User: The target is a DUF1128 domain-containing protein: MNKEQMVNEIIQKLKLVNVGVIKPESIDDNKIDELREIHEMVSKRDSFSPSEMSALTDALGQLRK
The starting design is an 85-residue minibinder: PSPEQRRTIRELEEKHYVLGISRRAVAERGPEEGRRTARRQFAEIGAELEYSGIITPEELERFREEYLASEDPERVFEELMKRVQ

Modelled complex:
Amino acid sequence: MNKEQMVNEIIQKLKLVNVGVIKPESIDDNKIDELREIHEMVSKRDSFSPSEMSALTDALGQLRK
Amino acid sequence: PSPEQRRTIRELEEKHYVLGISRRAVAERGPEEGRRTARRQFAEIGAELEYSGIITPEELERFREEYLASEDPERVFEELMKRVQ
């Protein structure tokens, strides 16, 4: 699965589709392993608490160039 | 621990892992941001452990000191959770 697919699936799963804050092209290619970890985490579950959502969003934002 | 407490422990272990993803990512900006994030994460999880009766207020304070002083808070948390189970 490529970077764009992982980012789009994370955004969809975390219900961030209307925010537009995190774009696939802004993710640092050197941090793809970290992105994959987040993707695997969100793919395992259907729901997240507000603090978990904030943490995952912050982590995804820290992967930006 | 009671059946409800065991479920709470399992849920807090998962929460700590998810929250730790952000702590590690934020710490790359600098140790101050990492420590601030760890303090916030501890406050949330520790309060739930105490409220649920899994640890006492004295245990919470000792855990807080150890967790926030550690370079490896994930290991400290794992050891605590093994002890209370």
What is the site like?

Model: It is mostly helical. The target's Ile38, Met41, Ala55, Leu56 and Ala59 offer a hydrophobic surface, accompanied by acidic Glu37, Glu52 and Asp58, basic Arg45, and polar Ser49, Ser51 and Gln62. Every structure and binding outcome here is computed, not measured.

User: What does R29Y, in the binder's first helix, do?

Model: It is predicted to bind more weakly, so the start remains the parent, the design that mutations are made on. Neither docks convincingly, so contacts cannot explain the difference.

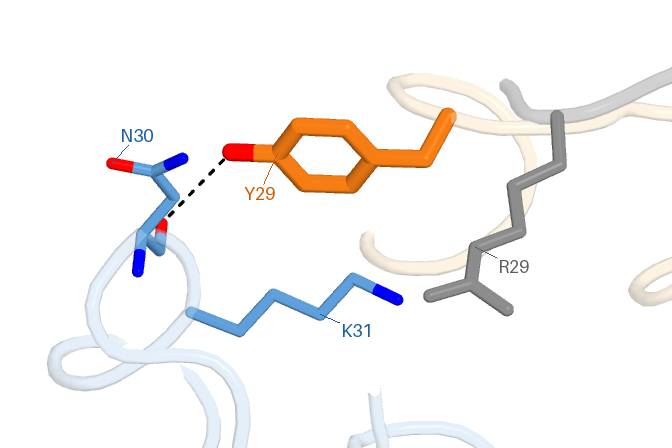
R29Y near target Asn30 and Lys31, with the old binder overlaid on the new pose (old side chain gray, new orange, target residues blue). These views use one predicted model apiece and draw its polar contacts as dashes; the text goes by what most predictions agree on, which may be fewer bonds.

User: And Y17R+I21L, in the same helix?

Model: The pair is expected to enhance affinity greatly and becomes the parent. A credible pose appears, with binder Leu21 against the target's hydrophobic Ile38, Met41 and Ala59, and binder Arg17 grazing Met41. Neither mutation can be credited alone.

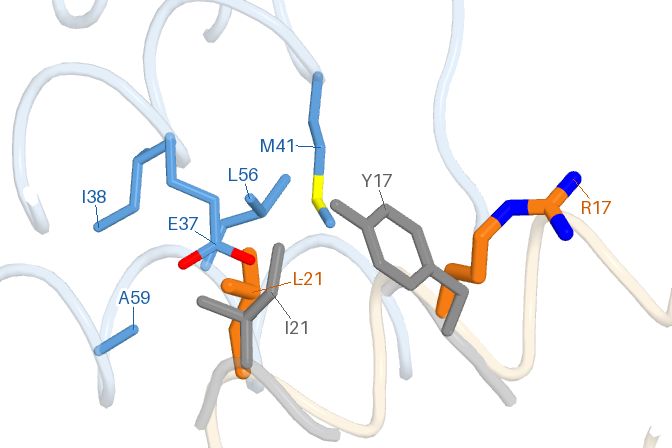
Y17R+I21L with target Glu37, Ile38, Met41, Leu56 and Ala59.

User: What about V18L?

Model: It is far inferior by the score. Binder Val18 rests against target Glu52 and Leu56; leucine keeps both and reaches target Phe48. Further contacts form elsewhere, so lost interactions do not explain the drop.

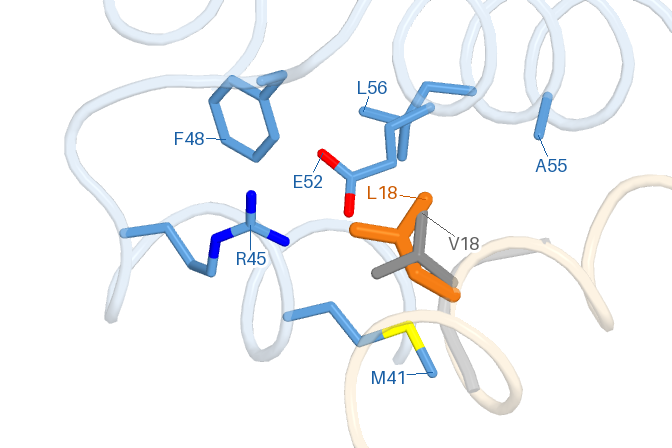
V18L among target Met41, Phe48, Glu52 and Leu56.

User: How does L21M fare?

Model: This variant is expected to be a much weaker binder. Methionine retains target Ile38 and Met41 but trades Ala59 for Glu37. Its flexible, unbranched chain may fit the hydrophobic patch less snugly than leucine.

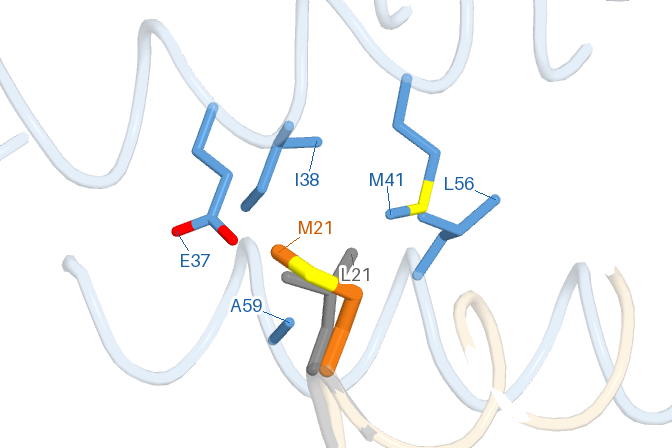
L21M beside target Glu37, Ile38, Met41 and Ala59.

User: And S22M, one residue along?

Model: It is far less likely to bind, by the model. Binder Ser22 lies against target Ala55, and with methionine no reliable pose remains. There is probably too little room for a long side chain.

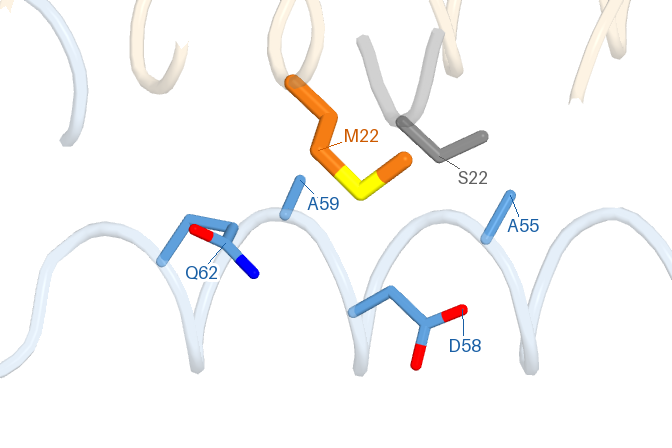
S22M with target Ala55, Asp58, Ala59 and Gln62.

User: What does S22G do?

Model: It is predicted to bind more tightly and is carried forward. Glycine only brushes target Ala55 and Asp58, but binder Val26 now meets Asp58, and binder Glu28 hydrogen-bonds to target Gln62. Removing the side chain may let the helix settle closer, outweighing glycine's usual cost to helix stability.

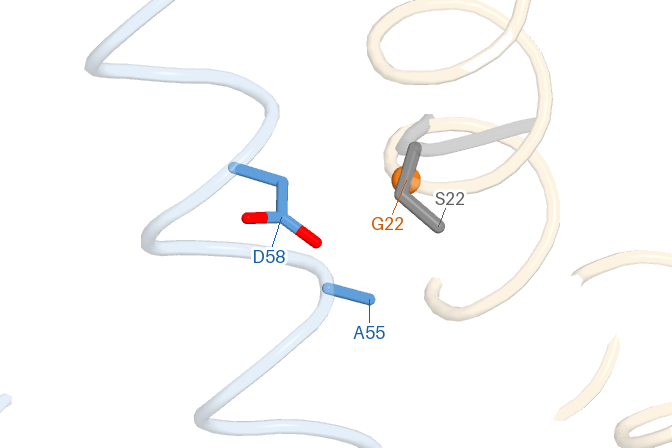
S22G opposite target Ala55 and Asp58.

User: The next step is V26A+E44K, spanning the first and second helices. What happens?

Model: Together they are expected to reduce affinity sharply. In the parent, Val26 touches target Asp58 and binder Glu44 hydrogen-bonds to target Ser51; the variant has no dependable pose. This step alone cannot separate the smaller side chain from the charge reversal.

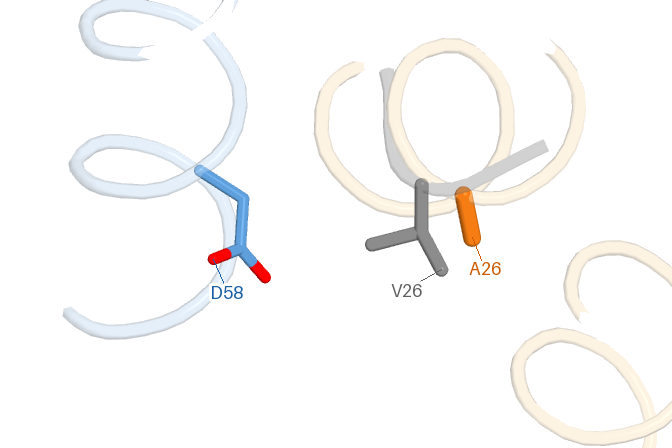
V26A near target Asp58, with the variant overlaid on the parent's pose.

User: Back in the first helix, what about A25H?

Model: The design is predicted to bind much more weakly. Binder Ala25 sits against target Asp58 and Gln62. Histidine hydrogen-bonds to Gln62 but leaves Asp58, while binder Val26 loses Asp58 and binder Glu28 loses its hydrogen bond. The ring may be too bulky for this close approach.

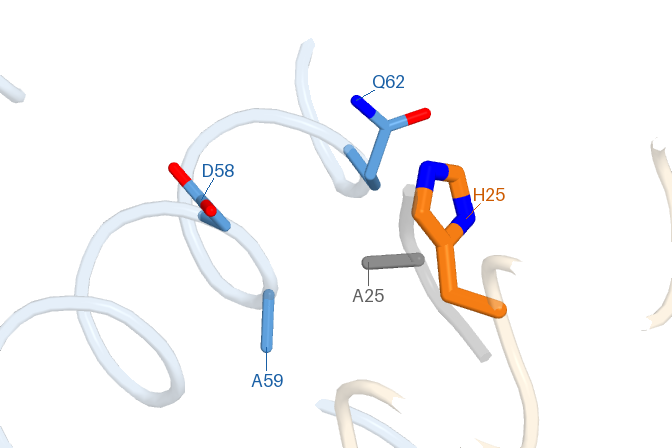
A25H with target Asp58, Ala59 and Gln62.

User: How does V18L+L21I compare?

Model: By the score, it is inferior to the parent. Binder Leu18 adds target Met41 and Phe48, while binder Ile21 keeps Met41 and exchanges target Glu37 for Ile38 and Ala59. The extra hydrophobic contacts do not account for the result.

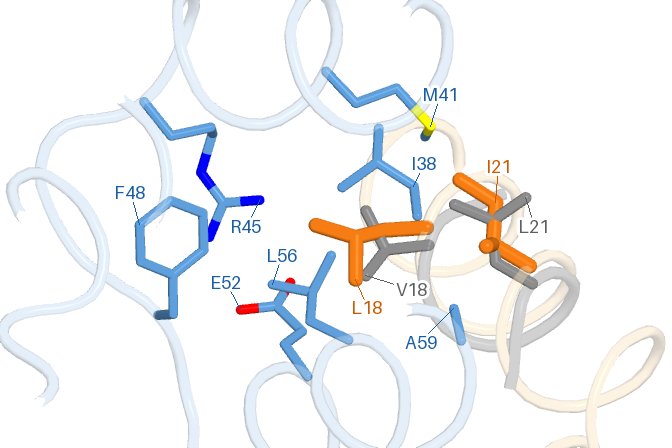
V18L+L21I among target Ile38, Met41, Phe48, Leu56 and Ala59.

User: What does the charge reversal E28K do?

Model: Predicted affinity is about the same, and the parent stays. Lysine still touches target Gln62 without glutamate's hydrogen bond, suggesting that this bond contributes little.

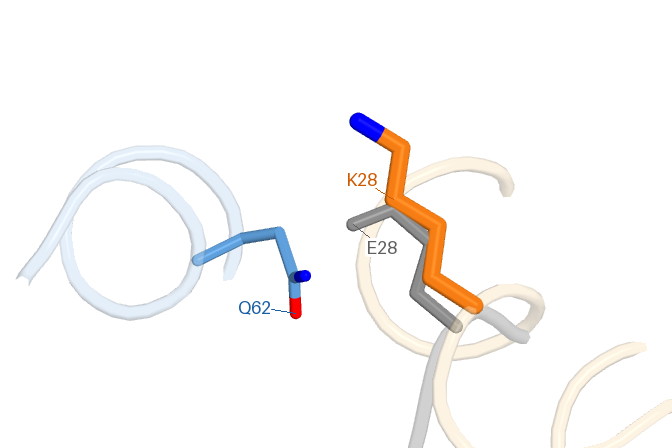
E28K beside target Gln62.

User: And K15R+L21F?

Model: That combination is less likely to bind, by the model. Binder Arg15 touches target Glu52 as lysine does. Binder Phe21 keeps target Glu37 and Met41 and adds Ile38 and Leu56, and binder Glu14 gains a salt bridge to target Arg45. The ring may fit awkwardly, but neither mutation is isolated.

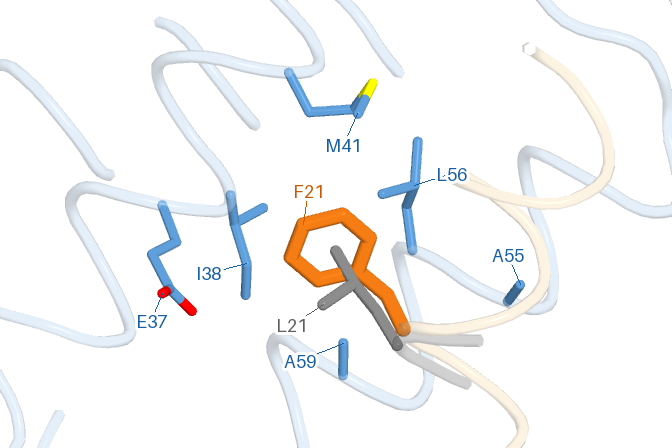
L21F with target Glu37, Ile38, Met41 and Leu56.

User: What about E28K+A38K?

Model: It is about level with the parent by the score and is not kept. Binder position 38, in the second helix, makes no lasting target contact as either residue. Binder Lys28 still touches target Gln62, and the salt bridge from binder Arg24 to target Glu37 disappears at little apparent cost.

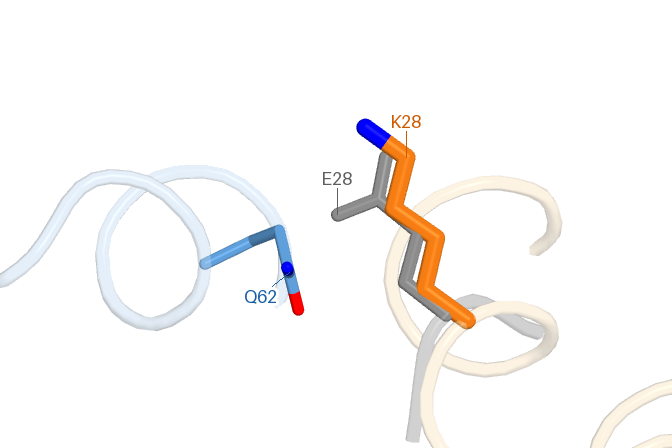
E28K next to target Gln62.

User: How does R17L fare?

Model: A much weaker binder is expected. Binder Arg17 only skims target Met41, yet leucine leaves no convincing pose. So light a contact does not explain so large an effect.

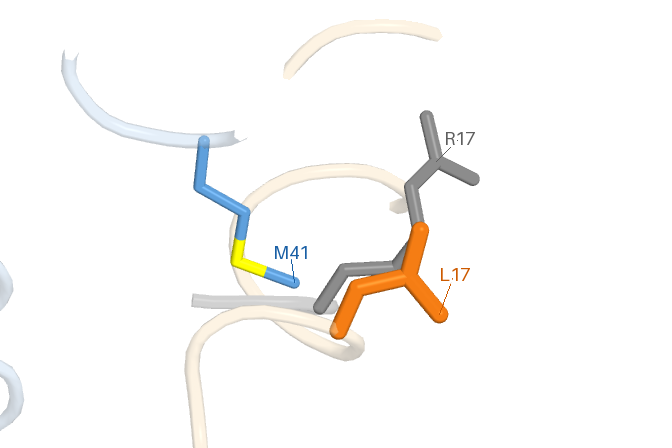
R17L near target Met41, with the variant superimposed on the parent's pose.

User: And V18I+E28K?

Model: Affinity is expected to be essentially unchanged, so the parent stays. Binder Ile18 keeps valine's contacts and adds target Phe48. The hydrogen bond to target Gln62 and the salt bridge to target Glu37 are again lost.

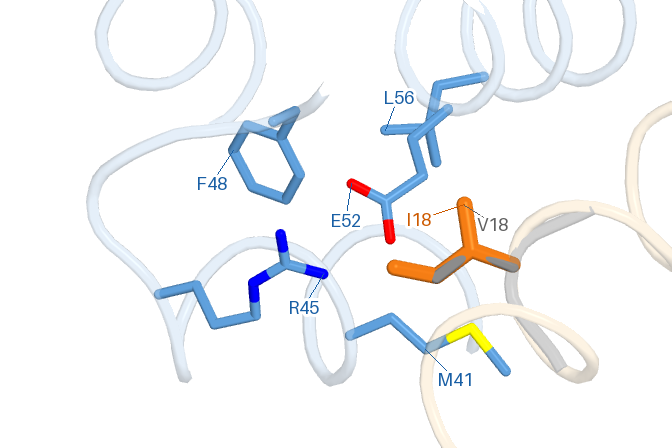
V18I among target Met41, Phe48, Glu52 and Leu56.

User: What comes of V18Q+G22L?

Model: The model makes it far less likely to bind. No reliable pose survives. Glutamine puts a polar group where valine meets target Leu56, and leucine adds bulk where glycine faces target Ala55 and Asp58. Either could be responsible, though crowding would agree with S22M.

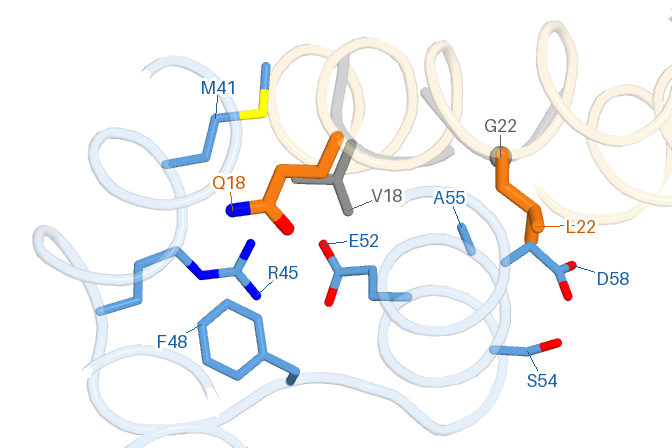
V18Q+G22L near target Phe48, Glu52, Ala55 and Asp58, overlaid on the parent's pose.

User: What does V26A do alone?

Model: It is superior by the score and becomes the parent. Alanine has only slight contact with target Asp58, where valine rests against it. Binder Leu21 gains target Ile38, while binder Glu28 loses its hydrogen bond. A smaller residue may seat the helix better. This also points to E44K as the damaging part of V26A+E44K.

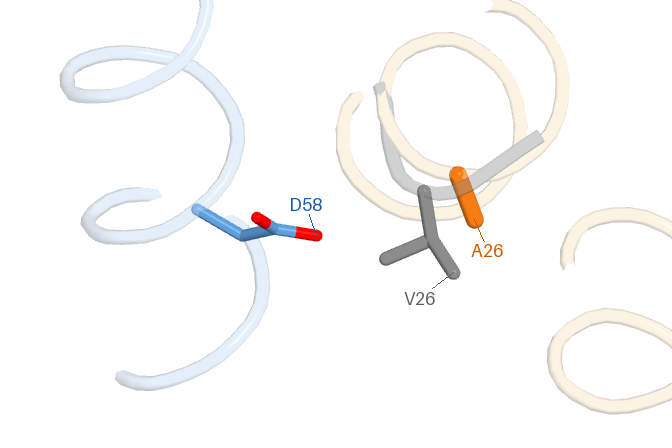
V26A opposite target Asp58.

User: And V18I on this parent?

Model: It is predicted to bind about as tightly and is not adopted. Isoleucine retains target Glu52 and Leu56 and adds Phe48. Leucine reaches the same residues yet fares poorly, so the branching near the backbone shared by valine and isoleucine may be what suits this position.

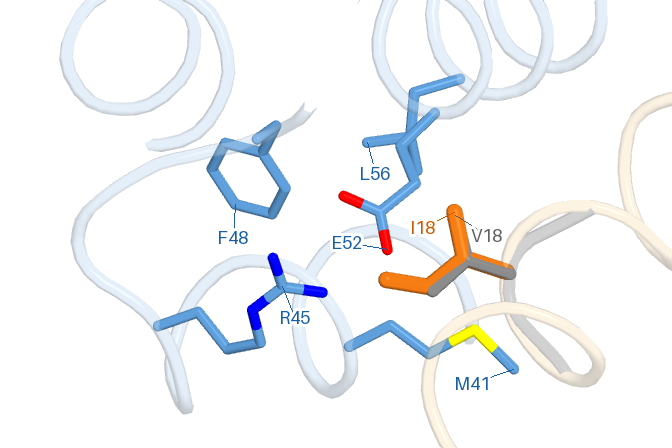
V18I with target Phe48, Glu52 and Leu56.

User: What about K15H?

Model: Expected affinity hardly moves, and the parent stays. Histidine preserves lysine's contact with target Glu52 and adds a hydrogen bond, perhaps offset by the loss of positive charge near that acid.

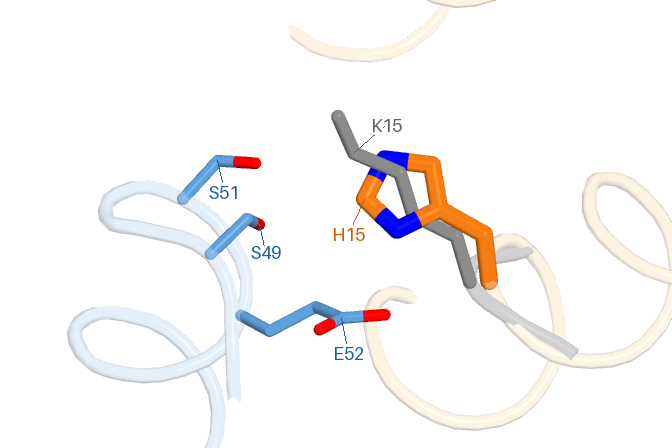
K15H beside target Ser49, Ser51 and Glu52.

User: Which design is best overall?

Model: The one carrying Y17R+I21L+S22G+V26A, which has a confidently modelled interface and is predicted to bind far more tightly than the start: PSPEQRRTIRELEEKHRVLGLGRRAAAERGPEEGRRTARRQFAEIGAELEYSGIITPEELERFREEYLASEDPERVFEELMKRVQ

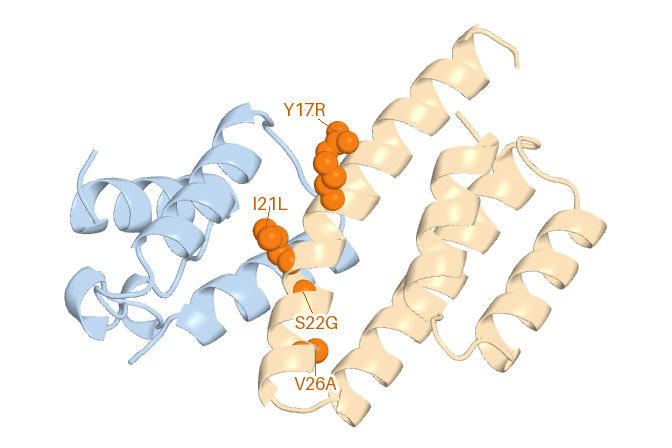
The final complex, with the target pale blue, the binder pale orange and side chains that differ from the start as orange spheres.

User: What does this target want from a binder?

Model: The predictions favor a helix with medium-sized hydrophobic residues beside very small ones. Binder position 18 suits valine or isoleucine against target Glu52 and Leu56, and position 21 suits leucine against target Glu37, Ile38 and Met41. Glycine at binder position 22 and alanines at 25 and 26 are favored opposite target Ala55, Asp58 and Gln62. The model also prefers keeping binder Arg17 and, by inference, Glu44, which hydrogen-bonds to target Ser51.

Around this core, binder Arg24 and Arg29 form salt bridges to target Glu37 and Asp58 respectively, although the first seems dispensable. Binder Glu14 meets target Arg45, and binder Lys15 and Leu19 meet target Glu52. Histidine at binder position 15 and lysine at 28 or 38 appear tolerated.

The predictions disfavor bulk at binder positions 22 and 25, leucine at 17 or 18, methionine at 21, tyrosine at 29 and probably lysine at 44. They appear to reward a close fit more than additional contacts.